# A minibinder for a Streptomyces TnsA-like endonuclease subunit

The binder covers a surface of strands, short helices and loops on the TnsA-like endonuclease subunit of a Streptomyces heteromeric transposase. All structures and binding outcomes here are computer predictions, and none has been measured.

Target sequence: MTGTDQRAVWSHCCGFDELVVPYAVMCGEALDPRRDWTARWMVTWQVDGSDIVCPVRDLATFPWTRAQPVRAFSWRPGQRHRPGLAFMGATGRGHGFESLAERRALTVLDFCGQVRDVLSQPFRLRFLDGARRAHIPDFLVATAGATLLIDVRPAHLVKESDVTVFAATGRGAASAGWRYLVVTGWRNNVADTVEALARGRRRHTDPLGLEDRAA

Starting binder, 71 residues: MRKLTEEQKEFLKKYFFELLKKAAGYSEEEAKEILENSLKKIEAALFTLGFYASKYPGFKELFEEFKKLIE

A model of the two together, with the target as the first chain:
Amino acid sequence: MTGTDQRAVWSHCCGFDELVVPYAVMCGEALDPRRDWTARWMVTWQVDGSDIVCPVRDLATFPWTRAQPVRAFSWRPGQRHRPGLAFMGATGRGHGFESLAERRALTVLDFCGQVRDVLSQPFRLRFLDGARRAHIPDFLVATAGATLLIDVRPAHLVKESDVTVFAATGRGAASAGWRYLVVTGWRNNVADTVEALARGRRRHTDPLGLEDRAA
Amino acid sequence: MRKLTEEQKEFLKKYFFELLKKAAGYSEEEAKEILENSLKKIEAALFTLGFYASKYPGFKELFEEFKKLIE
Repeated sequence: MTGTDQRAVWSHCCGFDELVVPYAVMCGEALDPRRDWTARWMVTWQVDGSDIVCPVRDLATFPWTRAQPVRAFSWRPGQRHRPGLAFMGATGRGHGFESLAERRALTVLDFCGQVRDVLSQPFRLRFLDGARRAHIPDFLVATAGATLLIDVRPAHLVKESDVTVFAATGRGAASAGWRYLVVTGWRNNVADTVEALARGRRRHTDPLGLEDRAA
Repeated sequence: MRKLTEEQKEFLKKYFFELLKKAAGYSEEEAKEILENSLKKIEAALFTLGFYASKYPGFKELFEEFKKLIE
């Protein structure tokens, strides 16, 4: 046991993926078994009022810090929840959300302390699964250790048609070297942790070079 | 939305489309989609050409030549 164990453990215990109940994303290879699938699946970005189209093959190198959300955050007649902006201390900016679950995900991301940038509704993915289908993921997140692509879908709202969508999105993310997470819920006491953060829990740091807790 | 001139459109149809297929290795269908999106307005064309200029051989010269047609 090292003399710095207490400091080393704090940042390790606060990783975003440790706070969520993830959906088990199915392998997407069967959706399009062709070797050139990354040149066939397409992504549309929004950059300064312009649609920019590129294949999934170029996803990793796209300068998405210059992009804006592909969908306007506006209230529609009949919606029960208003979209809004959530300020994140990590970026110093407001970020769009369309549900309370999405707002909570932004709060938990900000708590984890390693976020460098966030893009809400980063792009529209069009993929082939025997028919061309489309999906707009909820968040694209640059962190110190990885790029995360995130969909927020409470467990009771996951539909059978979402299985294919998540598999396609995960395959696209993997091809870019990104991690893909579908957040269906939160582990025990996450709400309490978020409330403690709001009351000024600021002592957590990530001592550089923390090792994994588990093997 | 700003429109491209006919000269700018013909440049993209003649040169950009062929480089997407030959230098970037896209299929005809995908190259056409990228081209058609770029033809919608000048800002989309400029961004797309600049992006490809950083990725694939031949696109830097194409991008510089396209900029001459604007200025």

Each round mutates the baseline, meaning the best design so far, and is compared with it.

## The target's strands

Q: In round 1, does Ala44→Leu do anything to predicted binding?

A: Yes, it weakens it greatly, and the baseline stays. The binder's Ala44, in helix 3, only grazes target Ser50, Asp51 and Ile52. With leucine, no reliable complex emerges, perhaps because the larger side chain lacks room.

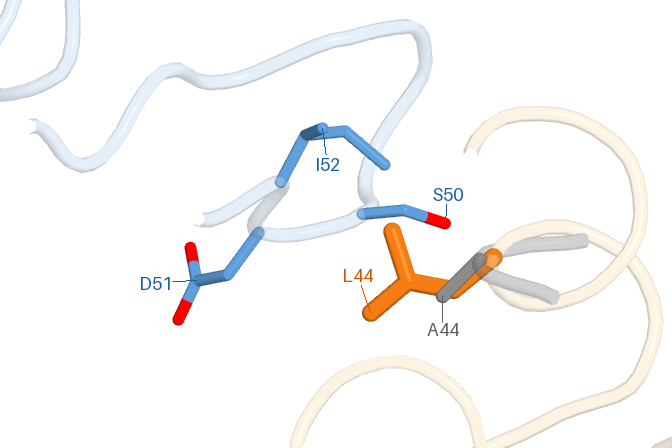
Ala44→Leu overlaid on the earlier pose near target Ser50, Asp51 and Ile52, with the old side chain gray, the new one orange and target residues blue. These views use one predicted model apiece and draw its polar contacts as dashes; the text follows the consensus of the predictions, so the two can differ.

Q: If Glu30→His/Glu33→Asp goes into helix 2 in round 2, is the modelled complex more or less stable?

A: Less stable, so both are dropped. Glu30 rests against target Ala39, Arg40 and Met42; histidine keeps the latter two and hydrogen-bonds to the Ala39 backbone. Asp33 retains the salt bridge to target Arg126 but loses Glu33's packing on Met42 and Val53. Binder Tyr52 also loses its hydrogen bond to target Asp58. The shorter acid may cost useful packing, but neither mutation is tested alone.

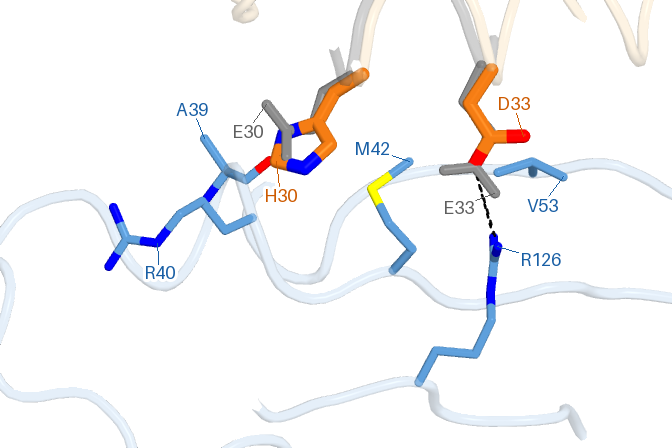
Glu30→His/Glu33→Asp with target Ala39, Arg40, Met42, Val53 and Arg126.

## Around target Asp58 and Phe62

Q: Is round 3's Lys55→Asn variant predicted to be a poorer binder?

A: No, a better one, and it becomes the baseline. Lys55, in helix 3, packs against and salt-bridges target Asp58 and hydrogen-bonds to Thr61. Asparagine merely brushes Thr61, while binder Tyr56 now packs against Asp58. Making room for that ring may outweigh the lost salt bridge.

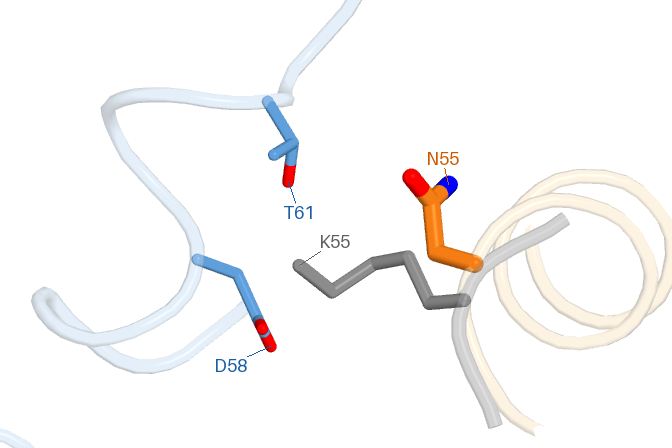
Lys55→Asn with target Asp58 and Thr61.

Q: After Phe51→Tyr in round 4, is the binder expected to bind more or less avidly?

A: Far less avidly, and phenylalanine stays. This helix 3 ring lies against target Asp58, Phe62 and Pro63. Tyrosine yields no dependable pose, suggesting that this partly nonpolar spot cannot accommodate a hydroxyl.

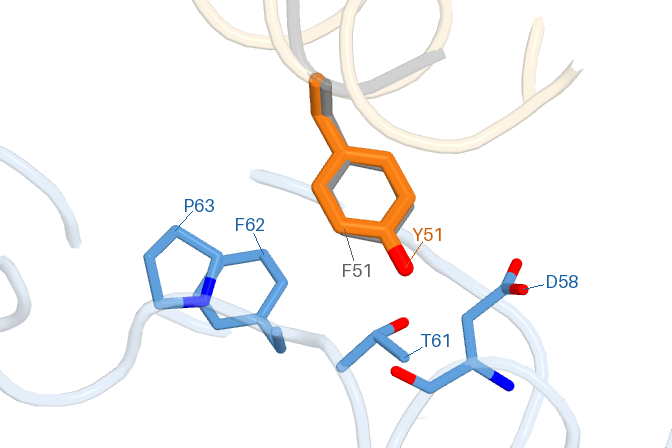
Phe51→Tyr overlaid on the earlier pose near target Asp58, Thr61, Phe62 and Pro63.

Q: Is predicted binding diminished by round 5's Glu33→Lys/Phe47→Ile?

A: Yes, severely, so neither is kept. The variant has no reliable placement. Lysine puts a positive charge where Glu33 pairs with target Arg126. Isoleucine replaces a helix 3 ring that spans target Val47, Ile52, Phe62, Pro63 and Arg66. Charge repulsion, lost packing or both could be responsible.

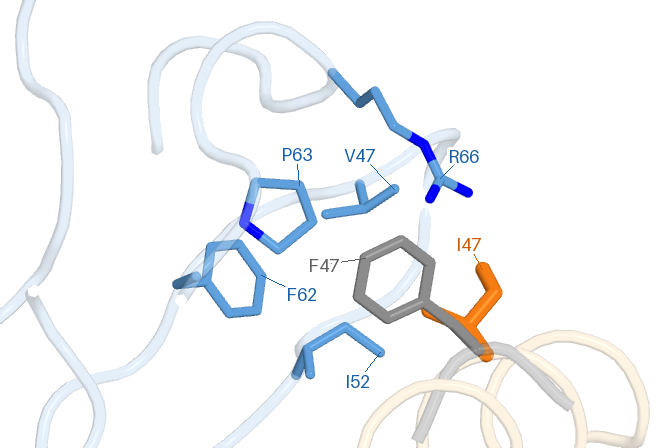
Phe47→Ile with target Val47, Ile52, Phe62, Pro63 and Arg66.

Q: Suppose you are considering ordering round 6's Tyr52→Leu. Is it predicted to bind better or worse?

A: Much worse, and the baseline stands. Tyr52, in helix 3, hydrogen-bonds to target Asp58, which leucine's side chain cannot do. No credible pose remains, though the lost ring may matter as well as the hydroxyl.

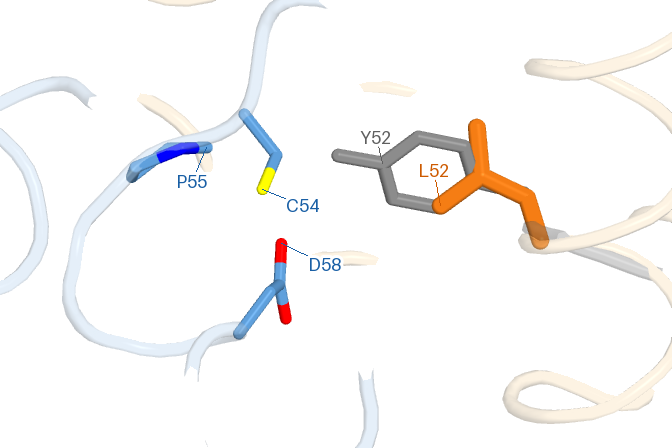
Tyr52→Leu overlaid on the earlier pose near target Cys54, Pro55 and Asp58.

Q: In round 7, does Tyr26→Phe affect computed binding at all?

A: Yes, it weakens it, so tyrosine stays. In the loop after helix 1, either ring sits against target Ala39, Pro55 and Arg57, but only tyrosine hydrogen-bonds to Asp58. Binder Ile34 also loses contact with target Pro55. The hydroxyl probably helps anchor this region.

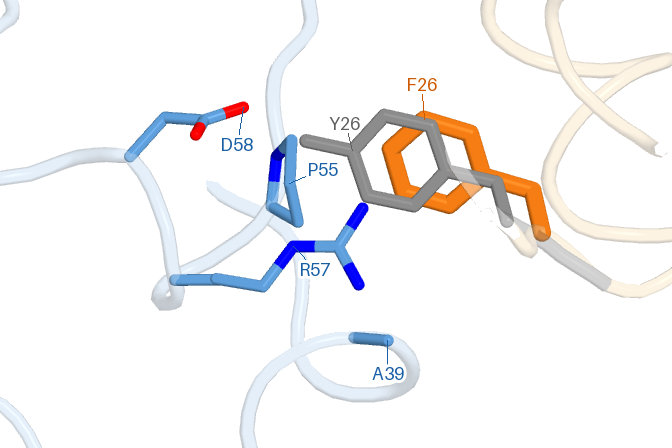
Tyr26→Phe with target Ala39, Pro55, Arg57 and Asp58.

## Binder helix 2 and its neighbours

Q: With Glu30→Ser/Asn37→Gln in round 8, is the predicted complex more or less stable?

A: More stable, and both enter the baseline. Ser30 trades packing on target Ala39 and Arg40 for a hydrogen bond to the Ala39 backbone. Gln37, also in helix 2, keeps asparagine's bond to the target's Asp51 backbone and its Val53 contact, and adds packing on Asp51. The longer reach may help, but the credit cannot be divided.

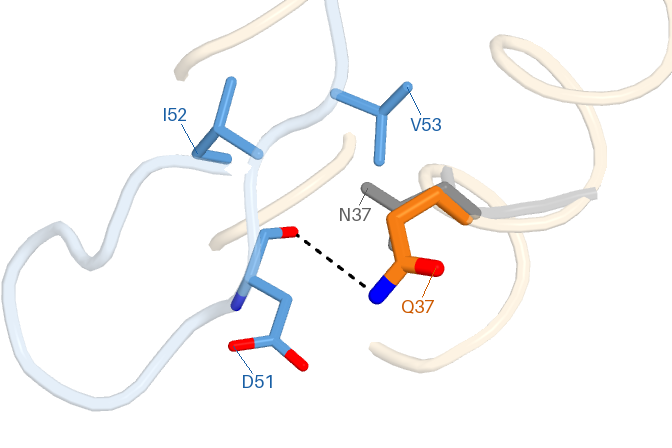
Asn37→Gln with target Asp51, Ile52 and Val53.

Q: Is round 9's Gly25→Lys variant a poorer binder in the model?

A: Yes, far poorer, and it is discarded. Loop residue Gly25 hardly reaches target Arg57, and lysine leaves the pose unresolved. The turn may need glycine's backbone freedom, or the two positive charges may repel.

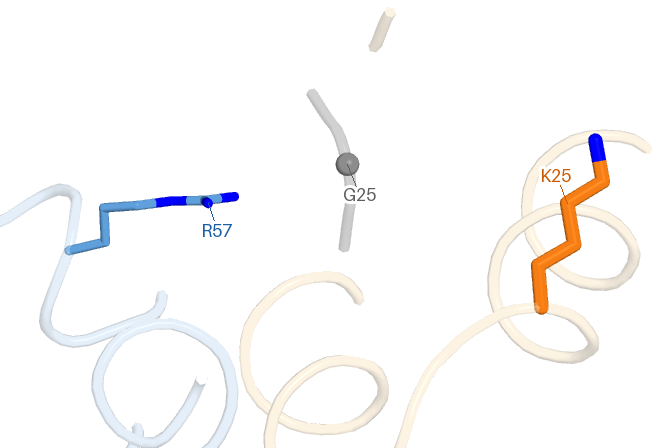
Gly25→Lys overlaid on the earlier pose near target Arg57.

Q: After Glu29→Asp/Phe51→Asn in round 10, is predicted binding more or less avid?

A: Much less avid, and both are rejected. No trustworthy complex forms. Glu29, in helix 2, has no lasting target contact, whereas Phe51 nestles against target Asp58, Thr61, Phe62 and Pro63. Swapping that ring for a small polar group is the likelier cause, though it is not isolated.

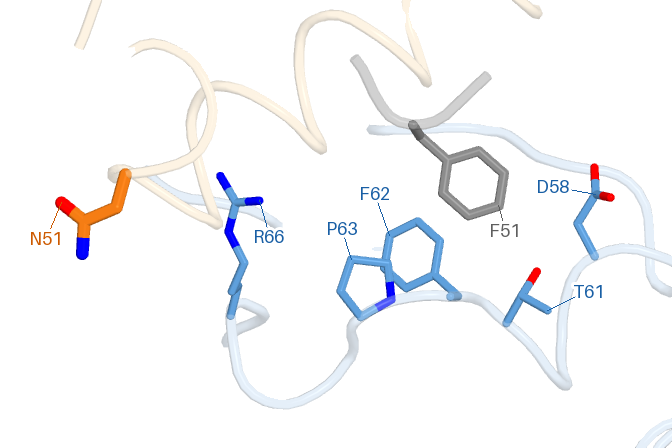
Phe51→Asn overlaid on the earlier pose near target Asp58, Thr61, Phe62, Pro63 and Arg66.

## Around target Ser50 and Asp51

Q: Is computed binding diminished by Lys41→His in round 11?

A: No, it is about the same, and lysine stays. Both residues, in the loop before helix 3, lean on target Ser50. Histidine hydrogen-bonds to Ser50 instead of the Gly49 backbone, and binder Met1 gains contact with Gly49. These exchanges seem to balance.

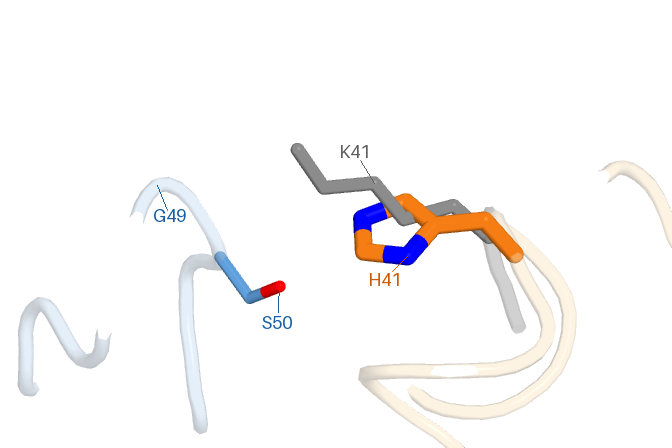
Lys41→His with target Gly49 and Ser50.

Q: If you order round 12's Glu43→Arg, should you expect better or worse binding?

A: Neither; the prediction is about level, so the baseline holds. Glu43, in helix 3, skims target Ser50. Arginine skims Asp48 too, while binder Lys41 stops packing on Ser50. Such glancing contact may explain why reversing the charge matters little.

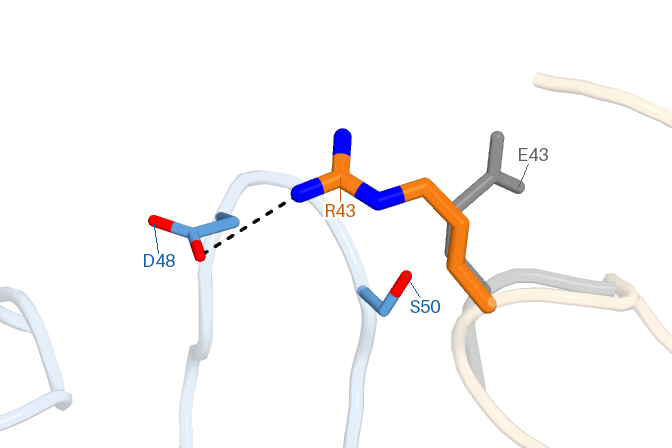
Glu43→Arg with target Asp48 and Ser50.

Q: In round 13, does Gln37→Tyr change predicted binding?

A: Yes, it strengthens it, giving a new baseline. Tyrosine gives up the hydrogen bond to the target's Asp51 backbone but still packs on Asp51 and Val53. A broad, rigid ring plausibly covers this strand better than a flexible amide.

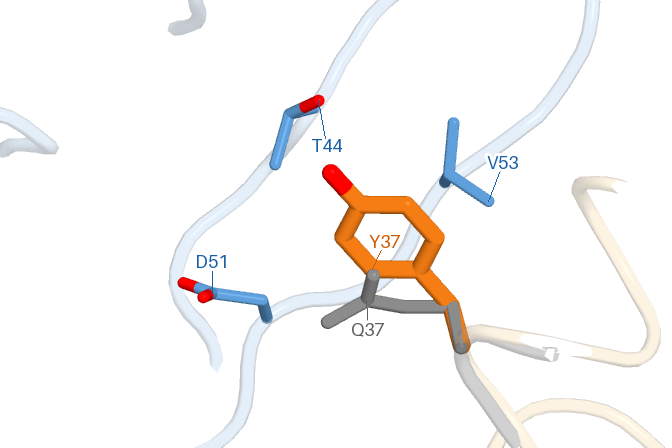
Gln37→Tyr with target Thr44, Asp51 and Val53.

## The ends of binder helix 3

Q: With Glu43→Ser/Asn55→Ile in round 14, is the computed complex more or less stable?

A: Less stable, so both are left out. Where the old residues make only fleeting contact, Ser43 hydrogen-bonds to target Ser50 and Ile55 presses on Asp58 and Thr61. These gains do not explain the decline. Isoleucine might crowd Asp58, as lysine may have, but it is not tested alone.

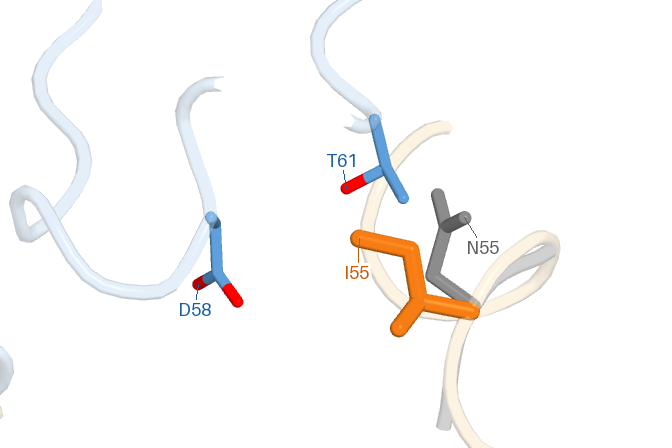
Asn55→Ile with target Asp58 and Thr61.

Q: Is round 15's Glu29→Gln/Tyr56→Lys variant predicted to be a poorer binder?

A: Yes, far poorer, and neither mutation is retained. No convincing pose is found. Glu29 only brushes target Arg40, while Tyr56, in the loop after helix 3, both hydrogen-bonds to and packs against Asp58. Losing that tyrosine is the likelier cause, even though lysine's charge complements Asp58.

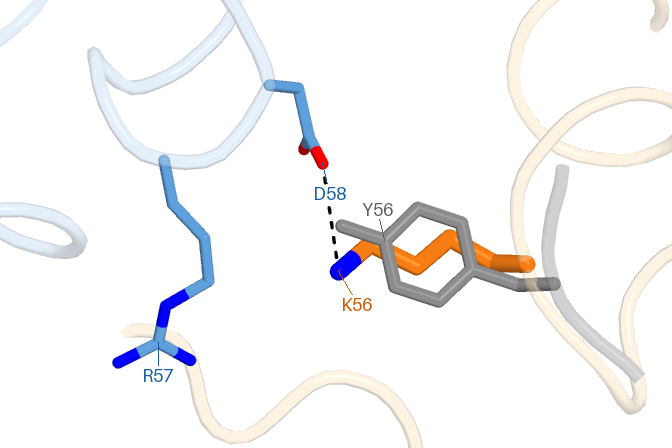
Tyr56→Lys with target Arg57 and Asp58.

## What this target wants

The best design comes from round 13 and carries Glu30→Ser/Asn37→Tyr/Lys55→Asn. It is predicted to bind far better than the starting design, with a confidently modelled interface.

Final binder: MRKLTEEQKEFLKKYFFELLKKAAGYSEESAKEILEYSLKKIEAALFTLGFYASNYPGFKELFEEFKKLIE

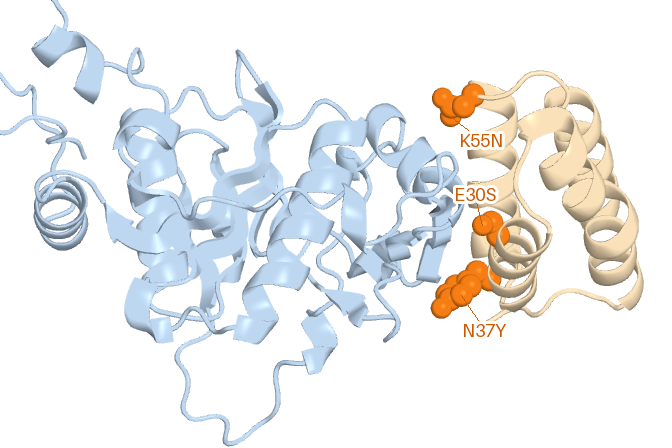
The final complex, with the target pale blue, the binder pale orange and side chains that differ from the start as orange spheres.

The predictions favor an aromatic interface. Binder Tyr26, Tyr52 and Tyr56 all hydrogen-bond to target Asp58, and nearby position 55 does best with a small, polar asparagine. Binder Phe47 and Phe51 cover the patch around target Phe62 and Pro63.

Along helix 2, the favored design has tyrosine at 37 against target Asp51 and Val53, Ile34 against Pro55, Glu33 paired with Arg126, and Ser30 bonded to the Ala39 backbone. Binder positions 41 and 43 tolerate the polar replacements tried singly.

The predictions argue against leucine in place of binder Ala44, lysine in place of Gly25, a polar group at 51, and removing the hydroxyl-bearing side chains around target Asp58. The cases for Glu33, Phe47, Tyr56 and Ser30 are less certain, since each rests on paired mutations.